A single tyrosine, set in a helix of a GLPGLI family protein from Winogradskyella, lay at the centre of this nanobody's binding site. All the structures and changes in binding described here were computed, and none was measured.

Target sequence: MKLIISLFIFIQSFFVFSQGQVEANDIAHQNWYQSQKIKDSLVVELIKINQNDSTFIATFKVSEKLWDSFVEEQFKLKFPEYESWETRREIYGSQFDMLNYQFMKLYCDLRIATLYDLFEE

Starting nanobody: QLQLVESGGGLVQAGGSLRLSCTASGSTGAAGWFRQGPGKEREFVAVIASKSGKPYYVDSVKGRFTISRDNAKNTLYLQMNSLKSEDTAVYYCAAKSATNTVVYLYWGKGTRVTVSS

Backbone model:
Amino acid sequence: MKLIISLFIFIQSFFVFSQGQVEANDIAHQNWYQSQKIKDSLVVELIKINQNDSTFIATFKVSEKLWDSFVEEQFKLKFPEYESWETRREIYGSQFDMLNYQFMKLYCDLRIATLYDLFEE
Amino acid sequence: QLQLVESGGGLVQAGGSLRLSCTASGSTGAAGWFRQGPGKEREFVAVIASKSGKPYYVDSVKGRFTISRDNAKNTLYLQMNSLKSEDTAVYYCAAKSATNTVVYLYWGKGTRVTVSS
């Protein structure tokens, strides 16, 4: 009787933990997505206001590519992948999606601030 | 850290006007407005350069909205004329600190604008 109740409590605790991590992953995803859309809107406007400046446009496109490459390398430093059958998800468990989105949001927010400065004269 | 407080939101009829204010706790660099409509993502609306005062607008509001700033009051304004239902959104003030070397945008909590037809 007490073993059945203990197993039921354990199963409920495991289910609540699983749902908590799914929700945390989704919250991190939505937070990153919002930042990405803010960044995308700034990129569109910077291209529009500078559309007749071919040097600016060419440099801006290179800057965006180099930023993306920099963030990718920074990601590899923070979340190294181990050889053989290990993947980052297997190493970091069910919270990996949350950690990934939090990392991407951090760098996206930094980039947003640098893009905002390009409206200064 | 820099704090931004928006005000002036409310309910307005289509074709009407509304003026938003954003009061900053200190001097700002570039400052501007974003908005988030129902079921949409936060998008750029307008920004004003701190030195030149040159404004920039998203095409959908150009000619209807005017951004301005009063540096003596540390206040940013958005004059919204000829309002349309698609202008319904939460409006956010966003700015960089002028006296702070932190590379980060500061955001207000937003003010709601509802345009009824």

Residues are numbered sequentially along each chain, without an antibody numbering scheme. The tyrosine, target Y116, was surrounded by binder A30, F34, V47, K96 and L105, and hydrogen-bonded to the binder's backbone at G32 and A94. A second helical stretch of the target, from Y33 to I49, formed the other side of the site.

## Round 1: V103P

Proline replaced binder V103, which only grazed target L110 and A113. The resulting binder was predicted to outperform the starting design, and P103 was kept. Its contacts were just as light and do not explain the gain, though proline may have stiffened the loop in a useful shape.

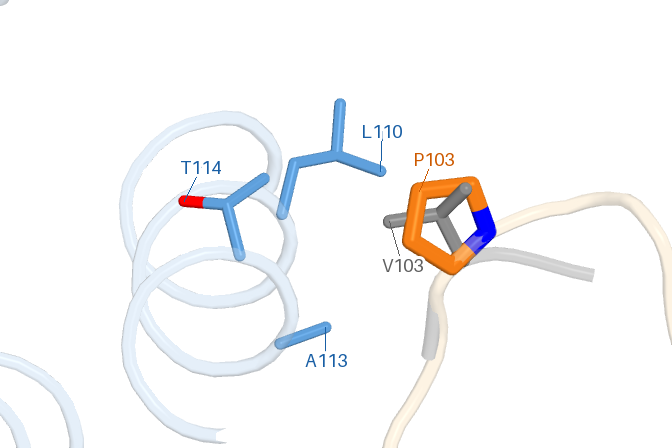
V103P beside target L110, A113 and T114, with the old side chain gray, the new one orange and target residues blue. In every panel, a dashed line is a polar contact in that particular model; the text follows the consensus of the predictions, so the two can differ.

## Round 2: L105Y

Binder L105, nestled against target I112, A113 and Y116, became tyrosine. This binder was predicted to bind far more weakly than the best design so far. The tyrosine hydrogen-bonded to target D109 but left Y116, and the binder lost contacts with target E120 and S41. The larger ring probably fitted this hydrophobic patch poorly, and leucine stayed.

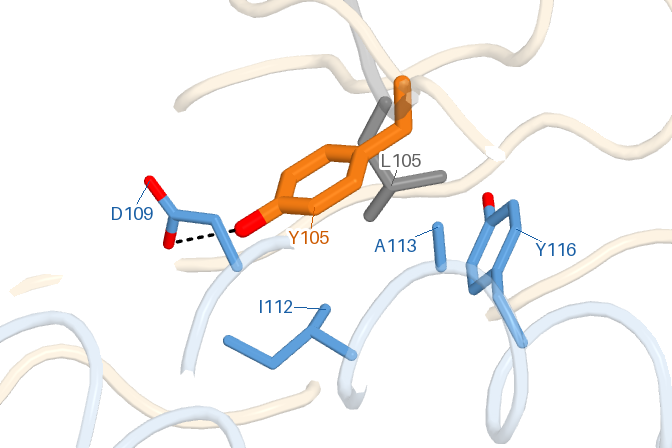
L105Y with target D109, I112, A113 and Y116.

## Round 3: G29Y

Tyrosine was next tried at binder G29, which lightly brushed target E120. For this swap, binding was expected to fall, so glycine remained. The ring lay against E120, while binder F44 lost its packing with target S41. The added contact may not have repaid the loss of glycine's backbone freedom.

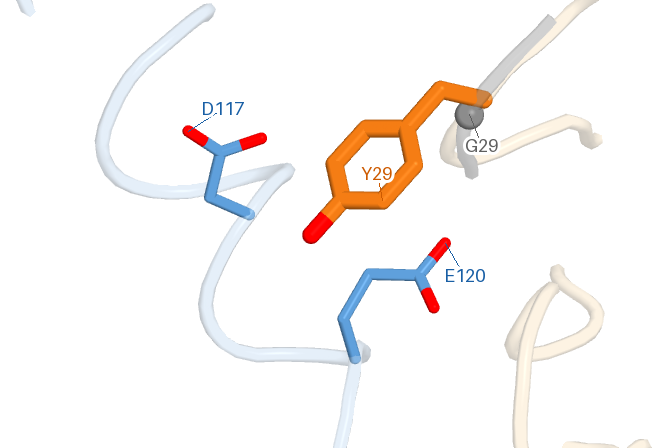
G29Y near target D117 and E120.

## Round 4: V47W

Binder V47, resting on target Y116 and F119, was swapped for tryptophan. In the prediction, this appeared to impair binding severely, and it was set aside. No reliable bound arrangement emerged, suggesting that the space beside the two target rings could not hold an indole.

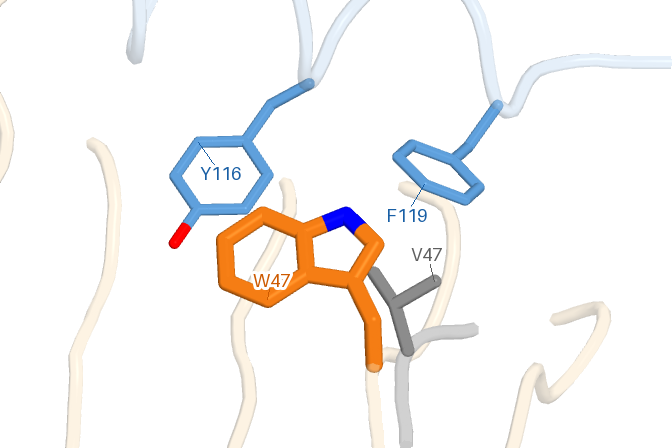
V47W with target Y116 and F119.

## Round 5: K96F

Phenylalanine replaced binder K96, which lay along target Y116 and formed a salt bridge with D117. With this swap, modelled affinity decreased, so lysine was retained. The ring met target D109, I112, A113 and Y116, but the salt bridge vanished, as did backbone hydrogen bonds from binder A30 and G32. Extra packing seemed a poor trade for those polar links.

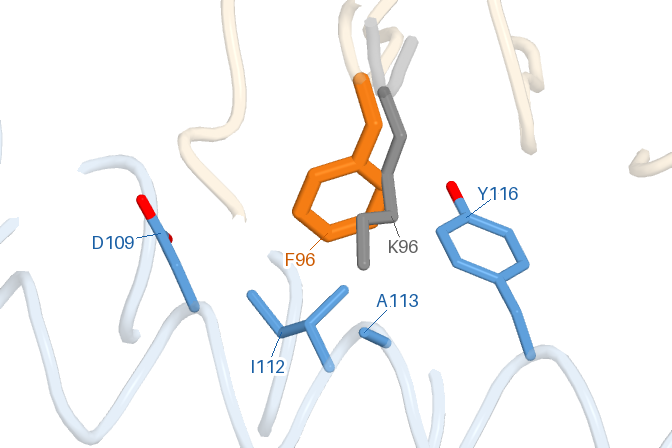
K96F with target D109, I112, A113 and Y116, the old binder overlaid on the new pose.

## Round 6: A30N

Binder A30, which touched target Y116 and E120 and made a backbone hydrogen bond to E120, became asparagine. The prediction marked this as probably a better binder, and N30 was carried forward with P103. Asparagine stayed against Y116 and hydrogen-bonded to its backbone. That bond plausibly outweighed the links to E120 lost here and at binder S50.

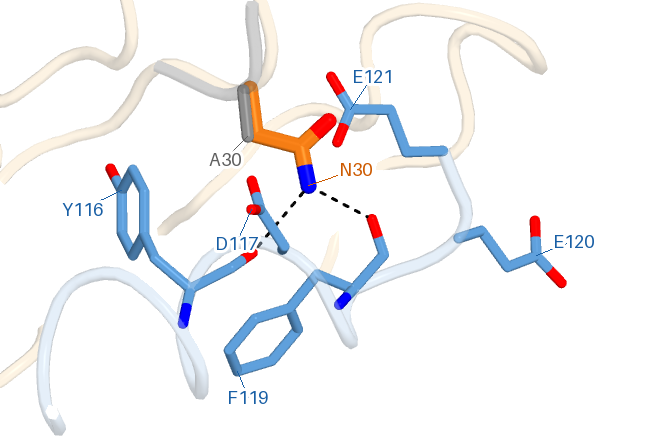
A30N among target Y116, D117, F119, E120 and E121.

## Round 7: G32K

Lysine replaced binder G32, whose backbone hydrogen-bonded to target Y116. The variant was predicted to underperform the best design so far by a wide margin and was dropped. It could not be placed on the target with confidence, probably because a long, charged side chain had no room so close to Y116.

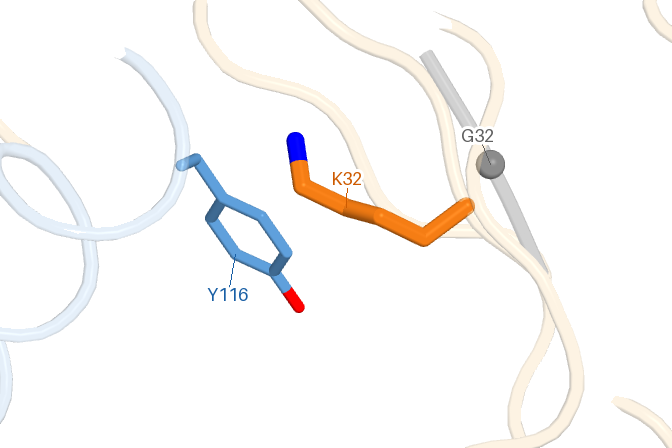
G32K beside target Y116.

## Round 8: G32A

The same glycine, with its bond to target Y116, was then changed to alanine. This binder was computed to bind much more weakly, so G32 stayed. Alanine kept the bond and pressed against Y116, but despite some gains elsewhere, binder F34 lost its packing with that ring and binder L105 with target A113. Even one methyl group seemed enough to unseat its neighbours.

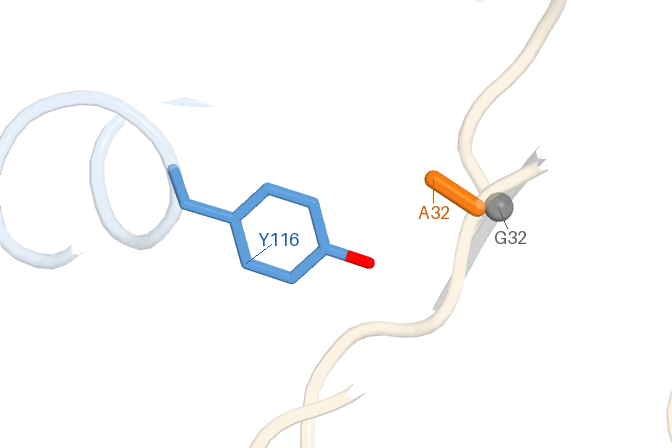
G32A beside target Y116.

## Round 9: N30G

Binder N30, which touched target Y116 and bonded to its backbone, was cut back to glycine. Binding was expected to fall sharply, and asparagine was retained. Glycine hardly reached Y116, and binder G32 and A94 lost their bonds to it too. New polar links from binder E41 to target Y33 and K37 did not compensate, suggesting that N30 helped hold the network around Y116 together.

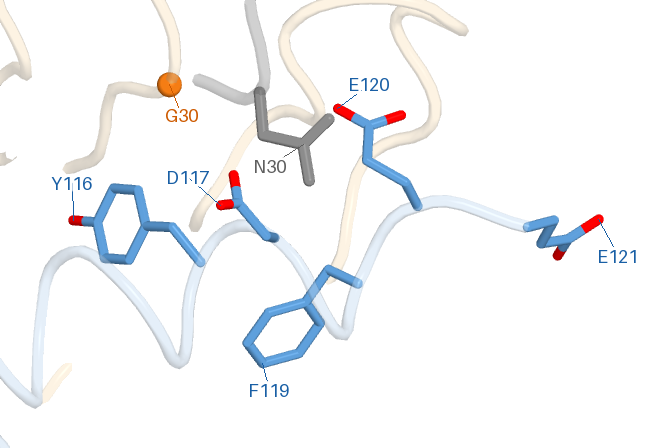
N30G among target Y116, D117, F119, E120 and E121.

## Round 10: K51Q

Glutamine replaced binder K51, which skimmed target E120. The swap appeared to have little effect on predicted binding and was not kept. Glutamine sat more closely against E120, but neither this contact nor lysine's charge seemed decisive.

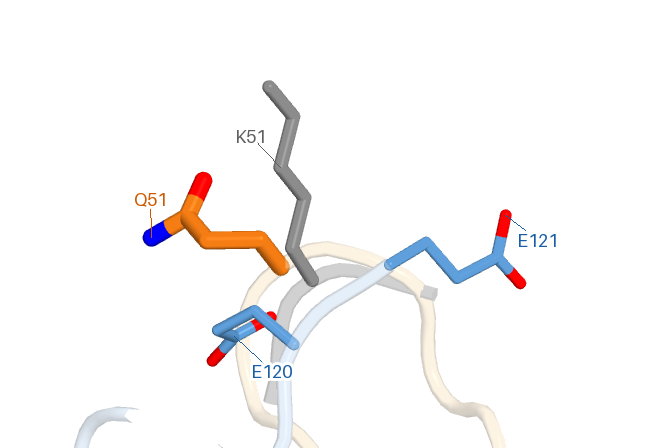
K51Q near target E120 and E121.

## Round 11: Y104W

Binder Y104, lying against target L106, D109 and L110, became tryptophan. Modelled affinity stayed about the same, so the swap was not adopted. Tryptophan made only glancing contact with target D109 and A113, which suggested that the tyrosine's packing had brought little net benefit.

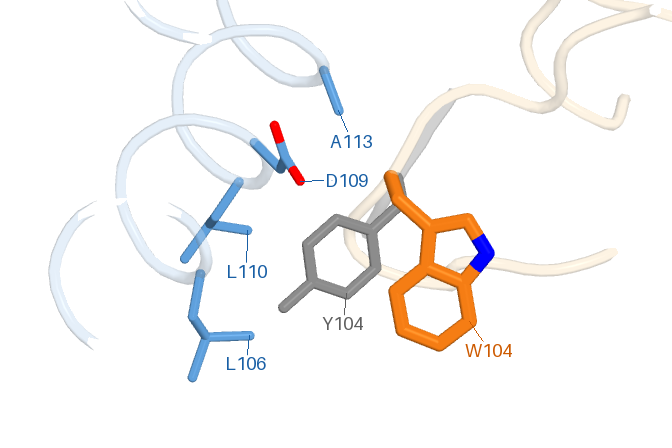
Y104W with target L106, D109, L110 and A113.

## Round 12: Y104T

Threonine then replaced binder Y104, still in contact with target L106, D109 and L110. This was computed to be a likely improvement, and T104 joined N30 and P103. Threonine scarcely touched target A113, but binder K96 gained a hydrogen bond to that residue's backbone. Removing a bulky ring may have let the loop settle better against the helix.

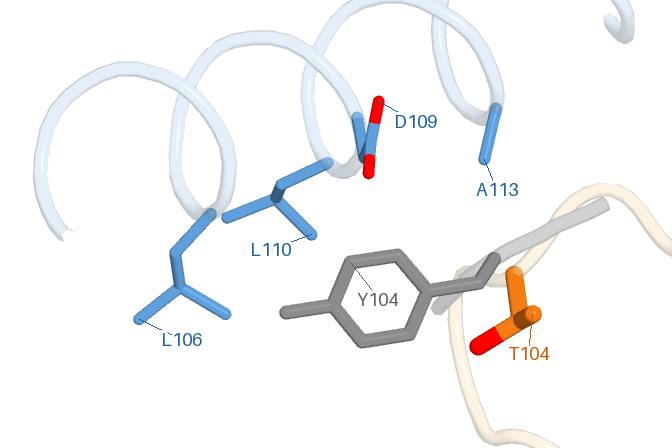
Y104T with target L106, D109, L110 and A113.

## Round 13: N100D

Binder N100, which had no lasting contact with the target, became aspartate. The variant was predicted to perform like the best design so far and was not kept. Aspartate also stayed clear of the target, which probably explains the tolerance, although binder D59 lost its packing against target K48.

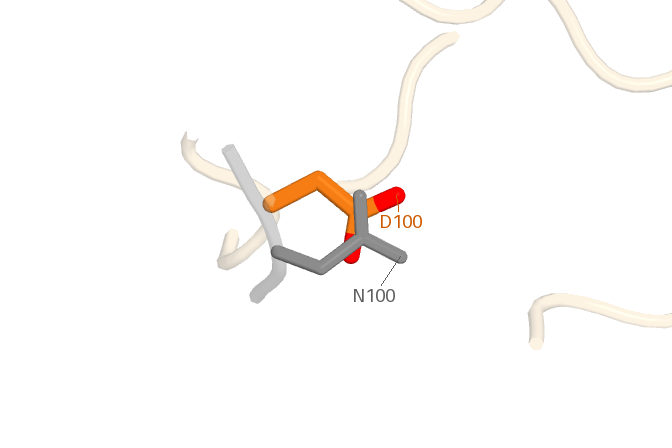
N100D, with no target residue near enough to draw.

## Round 14: V47W

Tryptophan was tried again at binder V47, against target Y116 and F119, now with N30 and T104 present. This binder was predicted to bind far more weakly, and valine stayed. Once more there was no trustworthy pose, consistent with a size limit that the other swaps had not relieved.

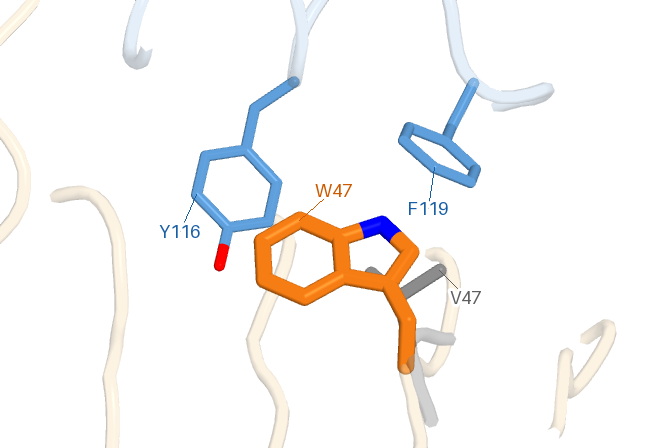
V47W with target Y116 and F119.

## Round 15: N30W

Tryptophan replaced binder N30, the hydrogen-bond partner of the target's Y116 backbone. Binding was expected to drop steeply, so N30 remained. No dependable complex was obtained; the indole was probably too large to take over asparagine's close polar contact.

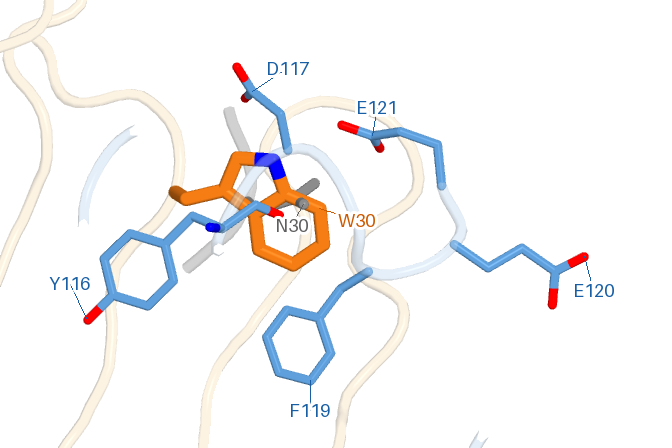
N30W among target Y116, D117, F119, E120 and E121.

## Round 16: P55Q

Binder P55, which made no consistent target contact, was swapped for glutamine. Computed binding appeared essentially unaffected, and proline was retained. Glutamine found no steady partner either, so this side chain probably mattered little to the interface.

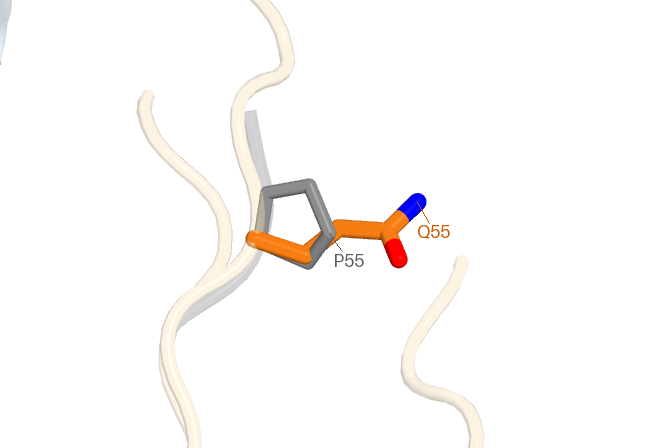
P55Q, with no target residue near enough to draw.

## Round 17: K96F

Phenylalanine was tried again at binder K96, which now bonded to the backbone of target A113 as well as pairing with D117. Modelled affinity decreased greatly, and lysine stayed. The ring leaned on target I112, A113 and Y116 but could form neither polar link, while binder N30, G32 and F34 each lost an interaction with Y116. The penalty may have exceeded that of round 5 because there was now more to disrupt.

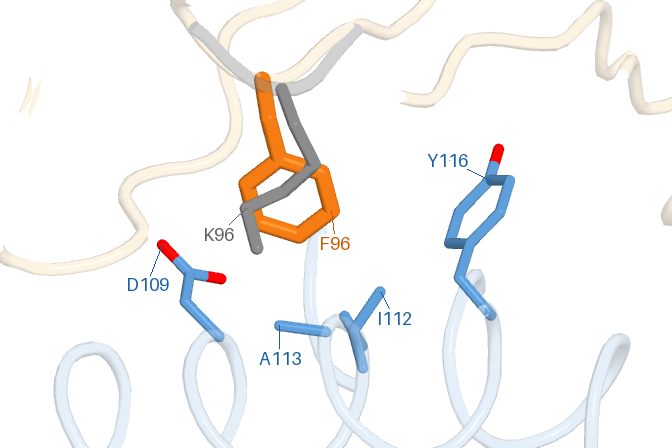
K96F with target D109, I112, A113 and Y116, the old binder overlaid on the new pose.

## Round 18: S50R

Arginine replaced binder S50, whose backbone hydrogen-bonded to target E120. The prediction pointed to a neutral change, which was not adopted. Arginine held no stable target contact, while binder K96 gained packing against target D117, perhaps offsetting the lost bond.

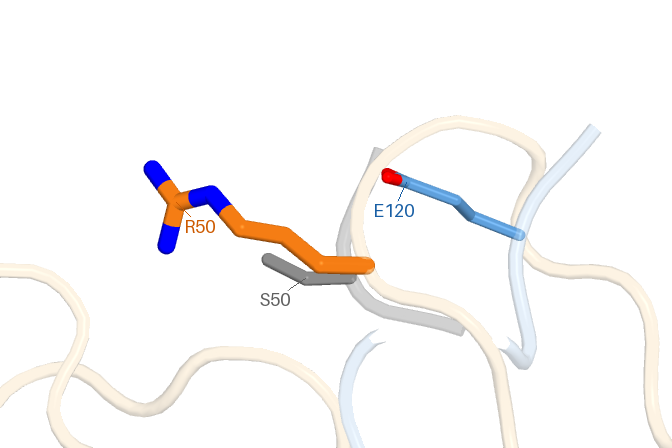
S50R near target E120.

## The design and its target

The best design overall carried A30N, V103P and Y104T, and was predicted to bind far better than the start, with a confidently modelled interface.

Final nanobody: QLQLVESGGGLVQAGGSLRLSCTASGSTGNAGWFRQGPGKEREFVAVIASKSGKPYYVDSVKGRFTISRDNAKNTLYLQMNSLKSEDTAVYYCAAKSATNTVPTLYWGKGTRVTVSS

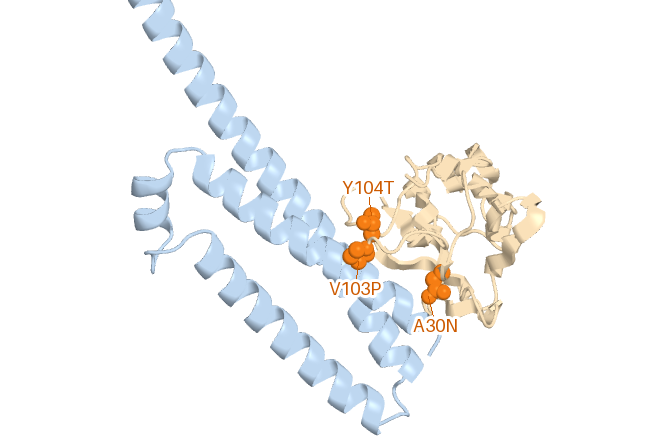
The final complex, with the target pale blue, the binder pale orange and the side chains changed by A30N, V103P and Y104T as orange spheres.

The predictions favored a close fit around target Y116. On the binder, that meant glycine at 32, a compact hydrogen-bonding asparagine at 30, and aliphatic side chains such as valine at 47 and leucine at 105. Lysine was preferred at 96, where it reached target D117 and the A113 backbone, along with proline at 103 and a small threonine at 104. Binder F34, F44, Y56 and W107 covered the target's hydrophobic I38, L42, I49 and F119, and binder D59 paired with target K48, although no swap tested these positions.

Binder positions 50, 51, 55 and 100 tolerated the swaps tried without predicted benefit. The models disfavored large aromatic rings at 29, 30, 47, 96 and 105, removal of the side chain at 30, and even a methyl group at 32.